The target is a DUF5678 domain-containing protein from Thermoplasmatales archaeon I-plasma.

Target sequence: MTMQIPLEVLEDFTEYAKNAEYANSIYQELKGHVGYFVAIAEGRILGYSSDKEELTEKFGNIKGVYIDLITPENLIWIL

Starting nanobody, numbered sequentially along the chain: QVQLQESGGGVVGPGGSLRLACAFSGRRFSRYFAAWFRQTPGEERDFVAAIAPSGNLTSYGDFVEGRFTITRDNAKNTVNLQMNFLKPEDTADYYCAAFRLDLSGEVNFYWGQGTQVTVSS

Co-folded model of the target and the binder:
Amino acid sequence: MTMQIPLEVLEDFTEYAKNAEYANSIYQELKGHVGYFVAIAEGRILGYSSDKEELTEKFGNIKGVYIDLITPENLIWIL
Amino acid sequence: QVQLQESGGGVVGPGGSLRLACAFSGRRFSRYFAAWFRQTPGEERDFVAAIAPSGNLTSYGDFVEGRFTITRDNAKNTVNLQMNFLKPEDTADYYCAAFRLDLSGEVNFYWGQGTQVTVSS
Repeated sequence: MTMQIPLEVLEDFTEYAKNAEYANSIYQELKGHVGYFVAIAEGRILGYSSDKEELTEKFGNIKGVYIDLITPENLIWIL
Repeated sequence: QVQLQESGGGVVGPGGSLRLACAFSGRRFSRYFAAWFRQTPGEERDFVAAIAPSGNLTSYGDFVEGRFTITRDNAKNTVNLQMNFLKPEDTADYYCAAFRLDLSGEVNFYWGQGTQVTVSS
């Protein structure tokens, strides 16, 4: 069975994956903000907010932006 | 092992709405991208929508024209497709898919069995 995701979608998702890996690599820094959402793109933290929609409004149009909740047991892109 | 089961398909009139659901069973749903595809007899599957593991990044096929919304709930291991303003050309089998995307760009899909959506007057 052959499936084709459009190339621009795959590029966007690949960038997301890179940003998620970056988040994992800096989880020790992120643990200071458990309970907050974080936005990450271009290999850097863009901001934190307790309101996911605030981050989505501010940063959601950045290609591959990774936004997720920081929890004590949920290392976002781990294993 | 990953398994996907769709539900929510049915028959509606033009302009109607349906909500498709996809139940994921297996480990670590929160690490998978999820997608919906659709297929009519004799054709290849068309991309409908996809959503990143955390839910913030979504993408849609051009034919969607803002009428469909993909969402996911990682606590319930579900993916949903809200379909509004349905047209006869939306008639198809709708398939849920899950995939991991490694940094090499390779993609391997797990597929559900499909749910039929029929839009007729």

All structures and binding effects here, however plausible, are computed predictions and have not been measured.

## Round 1: G55R

The G55R variant versus the starting nanobody, which serves as the parent sequence: the variant is predicted to bind more weakly. In CDR2, G55 only grazes target K52. Arginine puts a positive charge beside that lysine, and repulsion is a likely cost. Binder R31 also loses its hydrogen bond to the target I78 backbone, and binder P53 comes off target W77. The mutation is dropped.

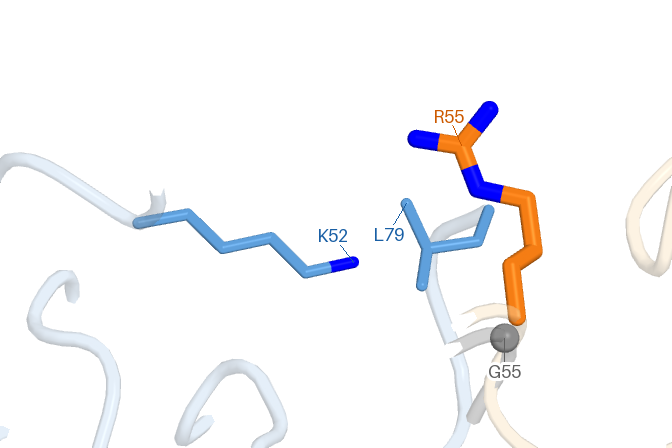
G55R with target K52 and L79, showing the old side chain in gray, the new one in orange and target residues in blue. Dashes in these pictures mark polar contacts in a single prediction; some don't hold up in repeat predictions, and the text doesn't count them.

## Round 2: I51L, A52D, P53I, N56T

I51L, A52D, P53I and N56T are evaluated together, and the predicted effect on binding is very unfavorable. The variant has no reliable placement on the target. In the parent's CDR2, I51 brushes target F13, A52 rests on Y16, P53 lies against Y16 and W77, and N56 hydrogen-bonds to the V65 backbone. Adding charge beside an aromatic ring or losing proline's rigidity could each hurt, but the effects cannot be separated. None is kept.

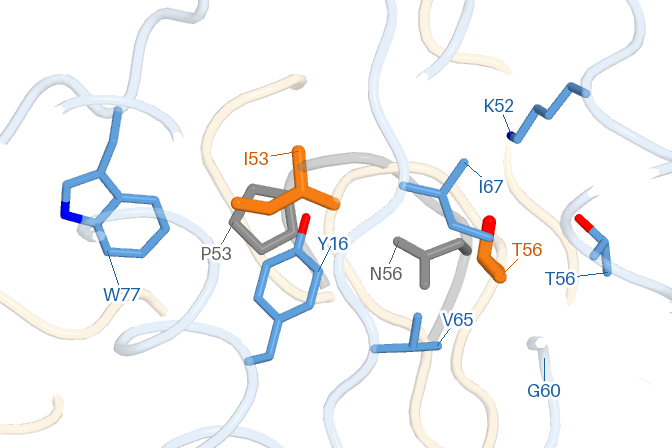
N56T and P53I, with target residues including Y16, V65, I67 and W77.

## Round 3: L57V

Predicted binding after L57V is weaker. In CDR2, leucine covers target D12, F13 and Y16. The shorter valine keeps both aromatic contacts and touches target G64, but no longer reaches D12. Binder S54 settles against target Y16 while losing its hydrogen bond to the I67 backbone. Those losses may outweigh the new packing, and the parent sequence stays.

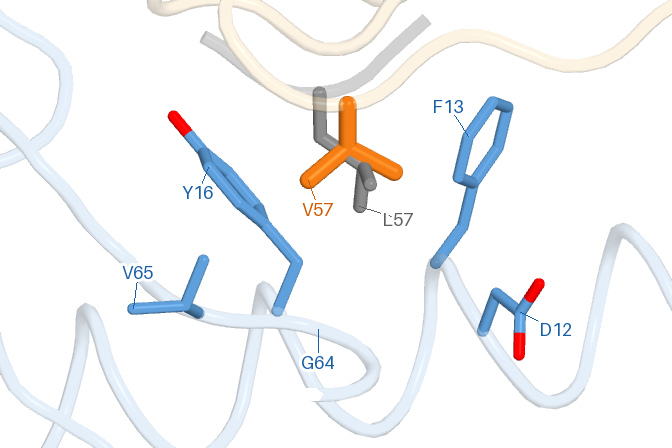
L57V with target D12, F13, Y16, G64 and V65.

## Round 4: A50S

Mutation A50S, with the parent sequence as reference: predicted far worse. The alanine, at the start of CDR2, sits against target F13, and with serine no dependable complex emerges. The two side chains are close in size, so the likely problem is a hydroxyl buried against a nonpolar ring without a hydrogen-bond partner. A50 stays.

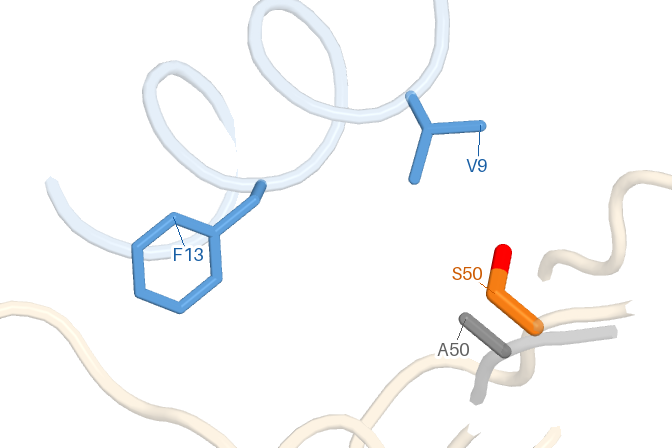
A50S with target V9 and F13.

## Round 5: F33V, S54Y, L57T, V107I

Checked in silico, F33V, S54Y, L57T and V107I together look like a major downgrade. The variant's binding mode is unresolved. In the parent, CDR1 residue F33 spans target F13, Y16 and W77, and S54 hydrogen-bonds with target Y16, K52 and I67. L57 covers target D12, F13 and Y16, while V107 in CDR3 skims L10. Lost aromatic packing at 33 and crowding at 54 are both plausible causes. All four are discarded.

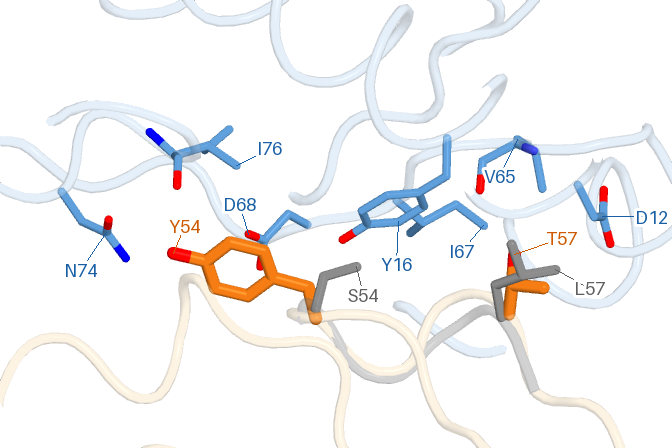
S54Y and L57T laid onto the parent's pose, with target residues including D12, Y16, I67 and D68.

## Round 6: R31F, N56K

The R31F, N56K variant versus the parent sequence: the variant is expected to bind far more weakly. It finds no convincing pose. In CDR1, R31 hydrogen-bonds to the backbone of target I78 and L79, which a phenylalanine side chain cannot do. Lysine at 56 replaces the amide that meets target V65 and may bring positive charge near target K52. Either could be responsible, and neither is kept.

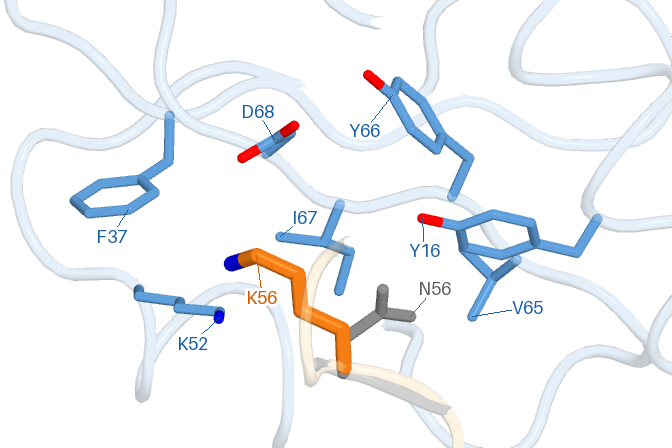
N56K laid onto the parent's pose, with target residues including K52, V65, Y66 and I67.

## Round 7: L101I, F109P

L101I and F109P, both in CDR3, are evaluated for their effect on binding, and the computed call is favorable. I101 keeps leucine's contacts with target F13 and T14 and adds L10, so its branched shape may suit this helix face better. Position 109 moves from target I5 to M3, and proline may also stiffen the loop. Binder F99 loses touch with target F13. The credit cannot be divided, and both mutations enter the parent sequence.

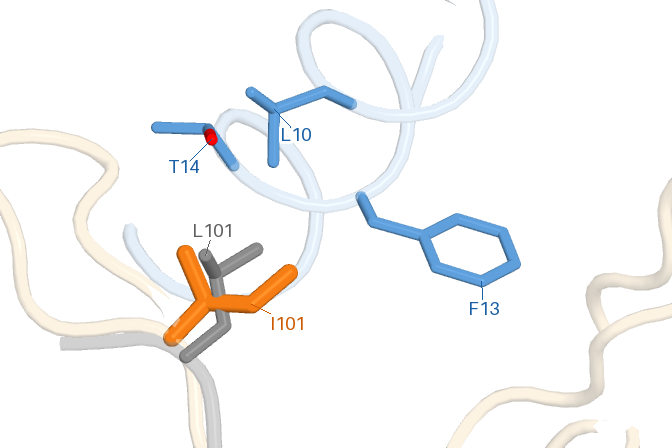
L101I with target L10, F13 and T14.

## Round 8: A52N, N56Y, L57S, N108Y

Modelled binding after A52N, N56Y, L57S and N108Y is stronger. N52 touches target F13 as well as Y16. Y56 retains asparagine's contacts with target V65 and I67, adding packing on Y16 and a hydrogen bond to the I67 backbone. Tyrosine offers both a broad ring and a hydroxyl, which plausibly suits this exposed strand edge. S57 gives up most of leucine's packing, and position 108 in CDR3 makes no lasting contact before or after.

Elsewhere, binder F99 regains target F13, R28 meets W77 and R31 bonds to the N74 backbone, while binder S54 loses its backbone bond to target Y16 and its contact with D68. No single mutation is isolated, and all four carry forward.

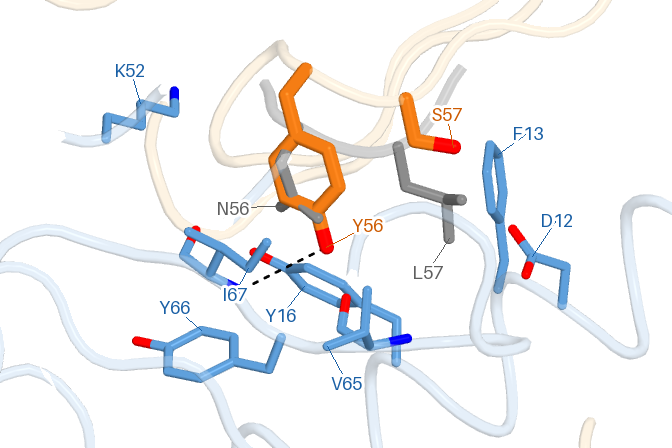
N56Y and L57S, with target residues including D12, F13, Y16, V65 and I67.

## Round 9: F33D, S59N

Mutations F33D and S59N, with the parent sequence as reference: predicted worse. Aspartate at 33 still touches target F13 but loses Y16, while position 59 in CDR2 rests on target V9 either way. Binder S54 loses hydrogen bonds to target Y16 and I67, and new contacts, including binder S57 with target D12, do not compensate. A charge replacing a ring in an aromatic cluster is the likelier cause, though it is not tested alone. Both are dropped.

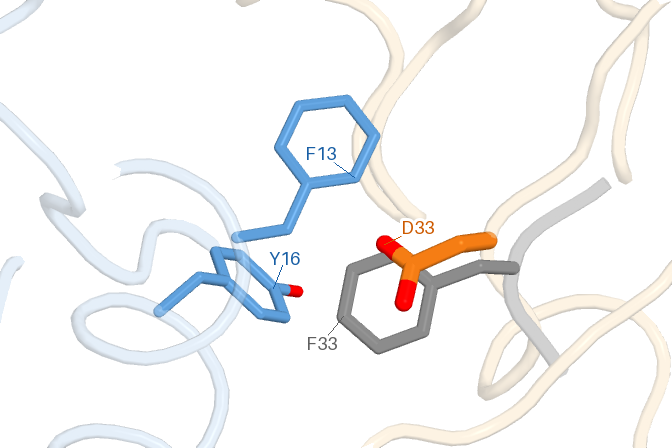
F33D with target F13 and Y16.

## Round 10: S54G

Checked in silico, S54G looks like an upgrade. Serine's hydrogen bonds to target Y16 and the I67 backbone give way to a bond from the glycine backbone to target K52. Binder S57 now bonds to target D12 and I101 re-engages L10, while binder R31 lets go of target N74. Glycine's small size and backbone freedom may let the CDR2 turn seat more comfortably. G54 joins the parent sequence.

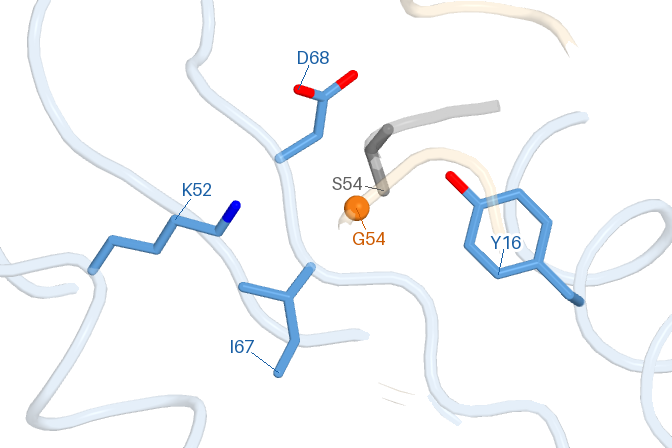
S54G with target Y16, K52, I67 and D68.

## Round 11: N52G, G105S

The N52G, G105S variant versus the parent sequence: the variant is predicted to bind much more weakly. No trustworthy pose is found. N52G removes a side chain lying against target F13 and could loosen CDR2. G105S adds one where CDR3 passes lightly over target L10 and T14, and could disturb a turn that depends on glycine. The parent sequence is unchanged.

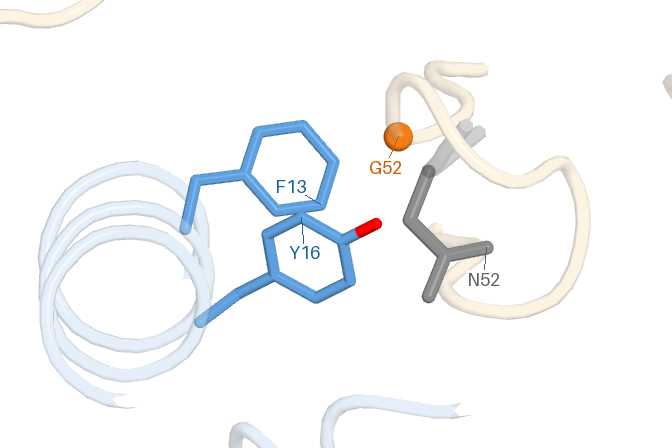
N52G with target F13 and Y16.

## Round 12: G54D

G54D is evaluated for its effect on binding, and the prediction is strongly unfavorable. Aspartate packs against target Y16 and hydrogen-bonds to it and to the I67 backbone, much as serine did. However, the bond to target K52 disappears, and binder Y56 loses its own bond to target I67. The contacts alone do not explain so large a drop. Burying a carboxylate near target D68 may be costly, on top of losing glycine's flexibility. G54 stays.

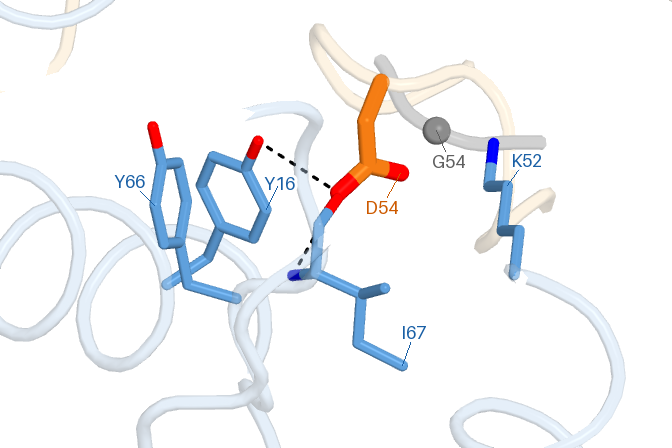
G54D with target Y16, K52, Y66 and I67.

## Round 13: A50L, P53R, D102E, G105P

Computed binding after A50L, P53R, D102E and G105P is far weaker. The variant cannot be placed with confidence. Leucine may overfill alanine's space against target F13, and arginine replaces a compact ring on target Y16 with a long, charged chain. In CDR3, D102 and G105 only skim the target helix around T14, though proline could reshape that loop. The cause is unresolved, and none is retained.

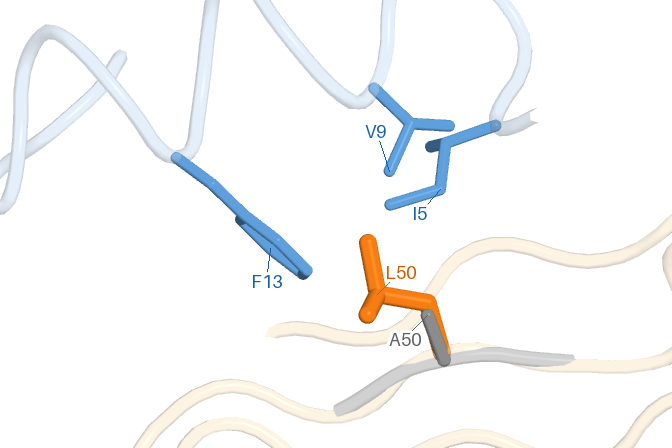
A50L laid onto the parent's pose, with target I5, V9 and F13.

## Round 14: R28G, E106N

Mutations R28G and E106N, with the parent sequence as reference: predicted roughly equivalent. In CDR1, R28 by now only brushes target E73 and N74, and glycine makes no persistent contact. Position 106 in CDR3 has no stable partner as either residue. Binder L103 picks up target A17 without evident benefit. Both positions seem peripheral, and the parent sequence stands.

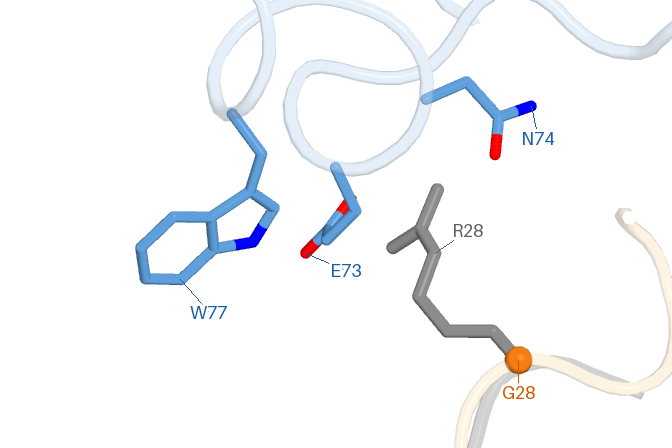
R28G with target E73, N74 and W77.

## Round 15: R31H, P109Y

Checked in silico, R31H with P109Y looks like a downgrade. In the current parent, R31 forms a salt bridge with target D68 and leans on W77. Histidine, shorter and mostly neutral, merely grazes target E73 and N74. Y109 trades proline's packing on target M3 for a hydrogen bond to the I5 backbone. Binder F37 and F47 gain contact with target I5, but binder F99 and V107 lose M3 and I5, respectively. Either site could account for the decline, and both mutations are dropped.

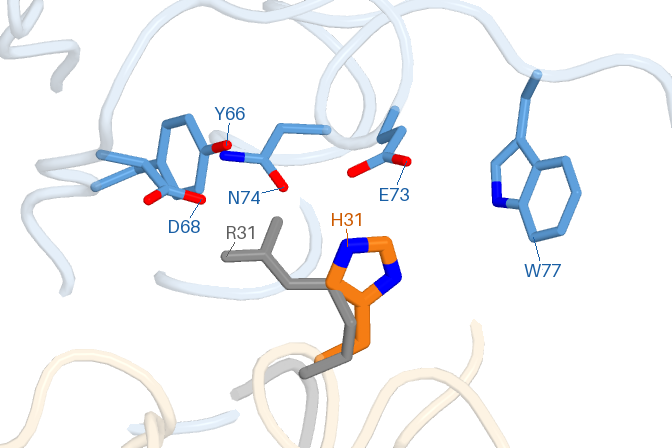
R31H with target Y66, D68, E73, N74 and W77.

## Round 16: S57H

The S57H variant versus the parent sequence: they are predicted to bind about equally. Histidine preserves the hydrogen bond to target D12 and adds one to the G60 backbone. Binder F37 and F47 gain target I5 as F99 and V107 lose it, and binder I101 slips off target L10. The gains and losses may simply cancel. S57 is retained.

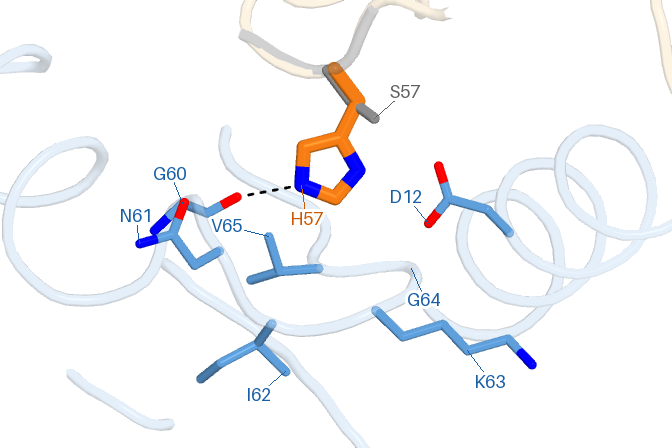
S57H, with target residues including D12, G60, G64 and V65.

## Round 17: R28H, I51V

R28H and I51V are evaluated for their effect on binding, and the computed call is neutral. H28 loses arginine's faint contact with target E73 and N74, and V51, like isoleucine, only brushes target F13. Binder R31 exchanges its salt bridge with target D68 for a hydrogen bond to the E73 backbone, suggesting that this particular bridge is replaceable. Neither mutation is adopted.

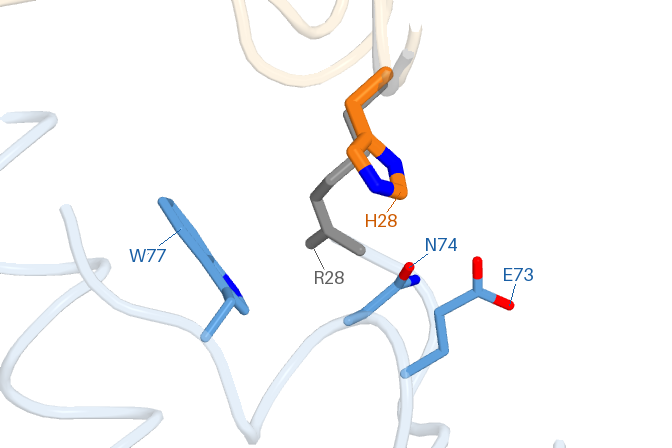
R28H with target E73, N74 and W77.

## Final design

The best design is the parent sequence from round 10, carrying A52N, S54G, N56Y, L57S, L101I, N108Y and F109P. It is predicted to bind far better than the starting nanobody, with a confidently modelled interface.

Final sequence: QVQLQESGGGVVGPGGSLRLACAFSGRRFSRYFAAWFRQTPGEERDFVAAINPGGYSTSYGDFVEGRFTITRDNAKNTVNLQMNFLKPEDTADYYCAAFRIDLSGEVYPYWGQGTQVTVSS

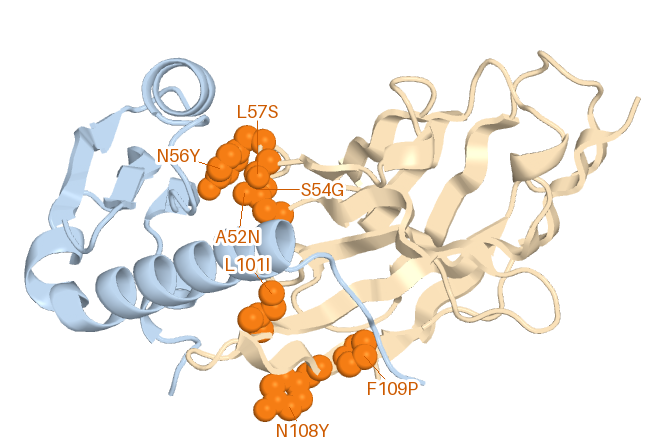
The final complex, with the target in pale blue, the binder in pale orange and side chains that differ from the start as orange spheres.

## What the target wants

The predictions favor close, uncharged packing around target F13 and Y16, supplied by binder F33, A50, N52, P53, F99 and I101. Position 50 appears to need a small nonpolar side chain, since even serine fares very badly. An aromatic ring at 33 and a branched hydrophobic residue at 101 are also favored, though the evidence comes from combined mutations.

Along the target's V65 to I67 edge, the preferred arrangement is glycine at binder 54, whose backbone reaches target K52, and tyrosine at 56, which both packs and hydrogen-bonds. At 57, serine and histidine serve equally, each bonding to target D12. Binder R31 offers a long, positive side chain near target D68 and W77.

The target's N-terminal segment, M1 to P6, is covered largely by nonpolar binder residues: F99, V107 and P109 from CDR3, and F37, F47 and W111 from the framework. Binder positions 28 and 106 appear tolerant, as does valine at 51.

The predictions argue against a hydroxyl at binder 50, aspartate at 54, arginine at 55 beside target K52 and, less certainly, any charge within the aromatic cluster. Extra hydrogen bonds alone do not improve predicted binding, and the favored designs pair them with nonpolar packing and a CDR2 turn left free to settle.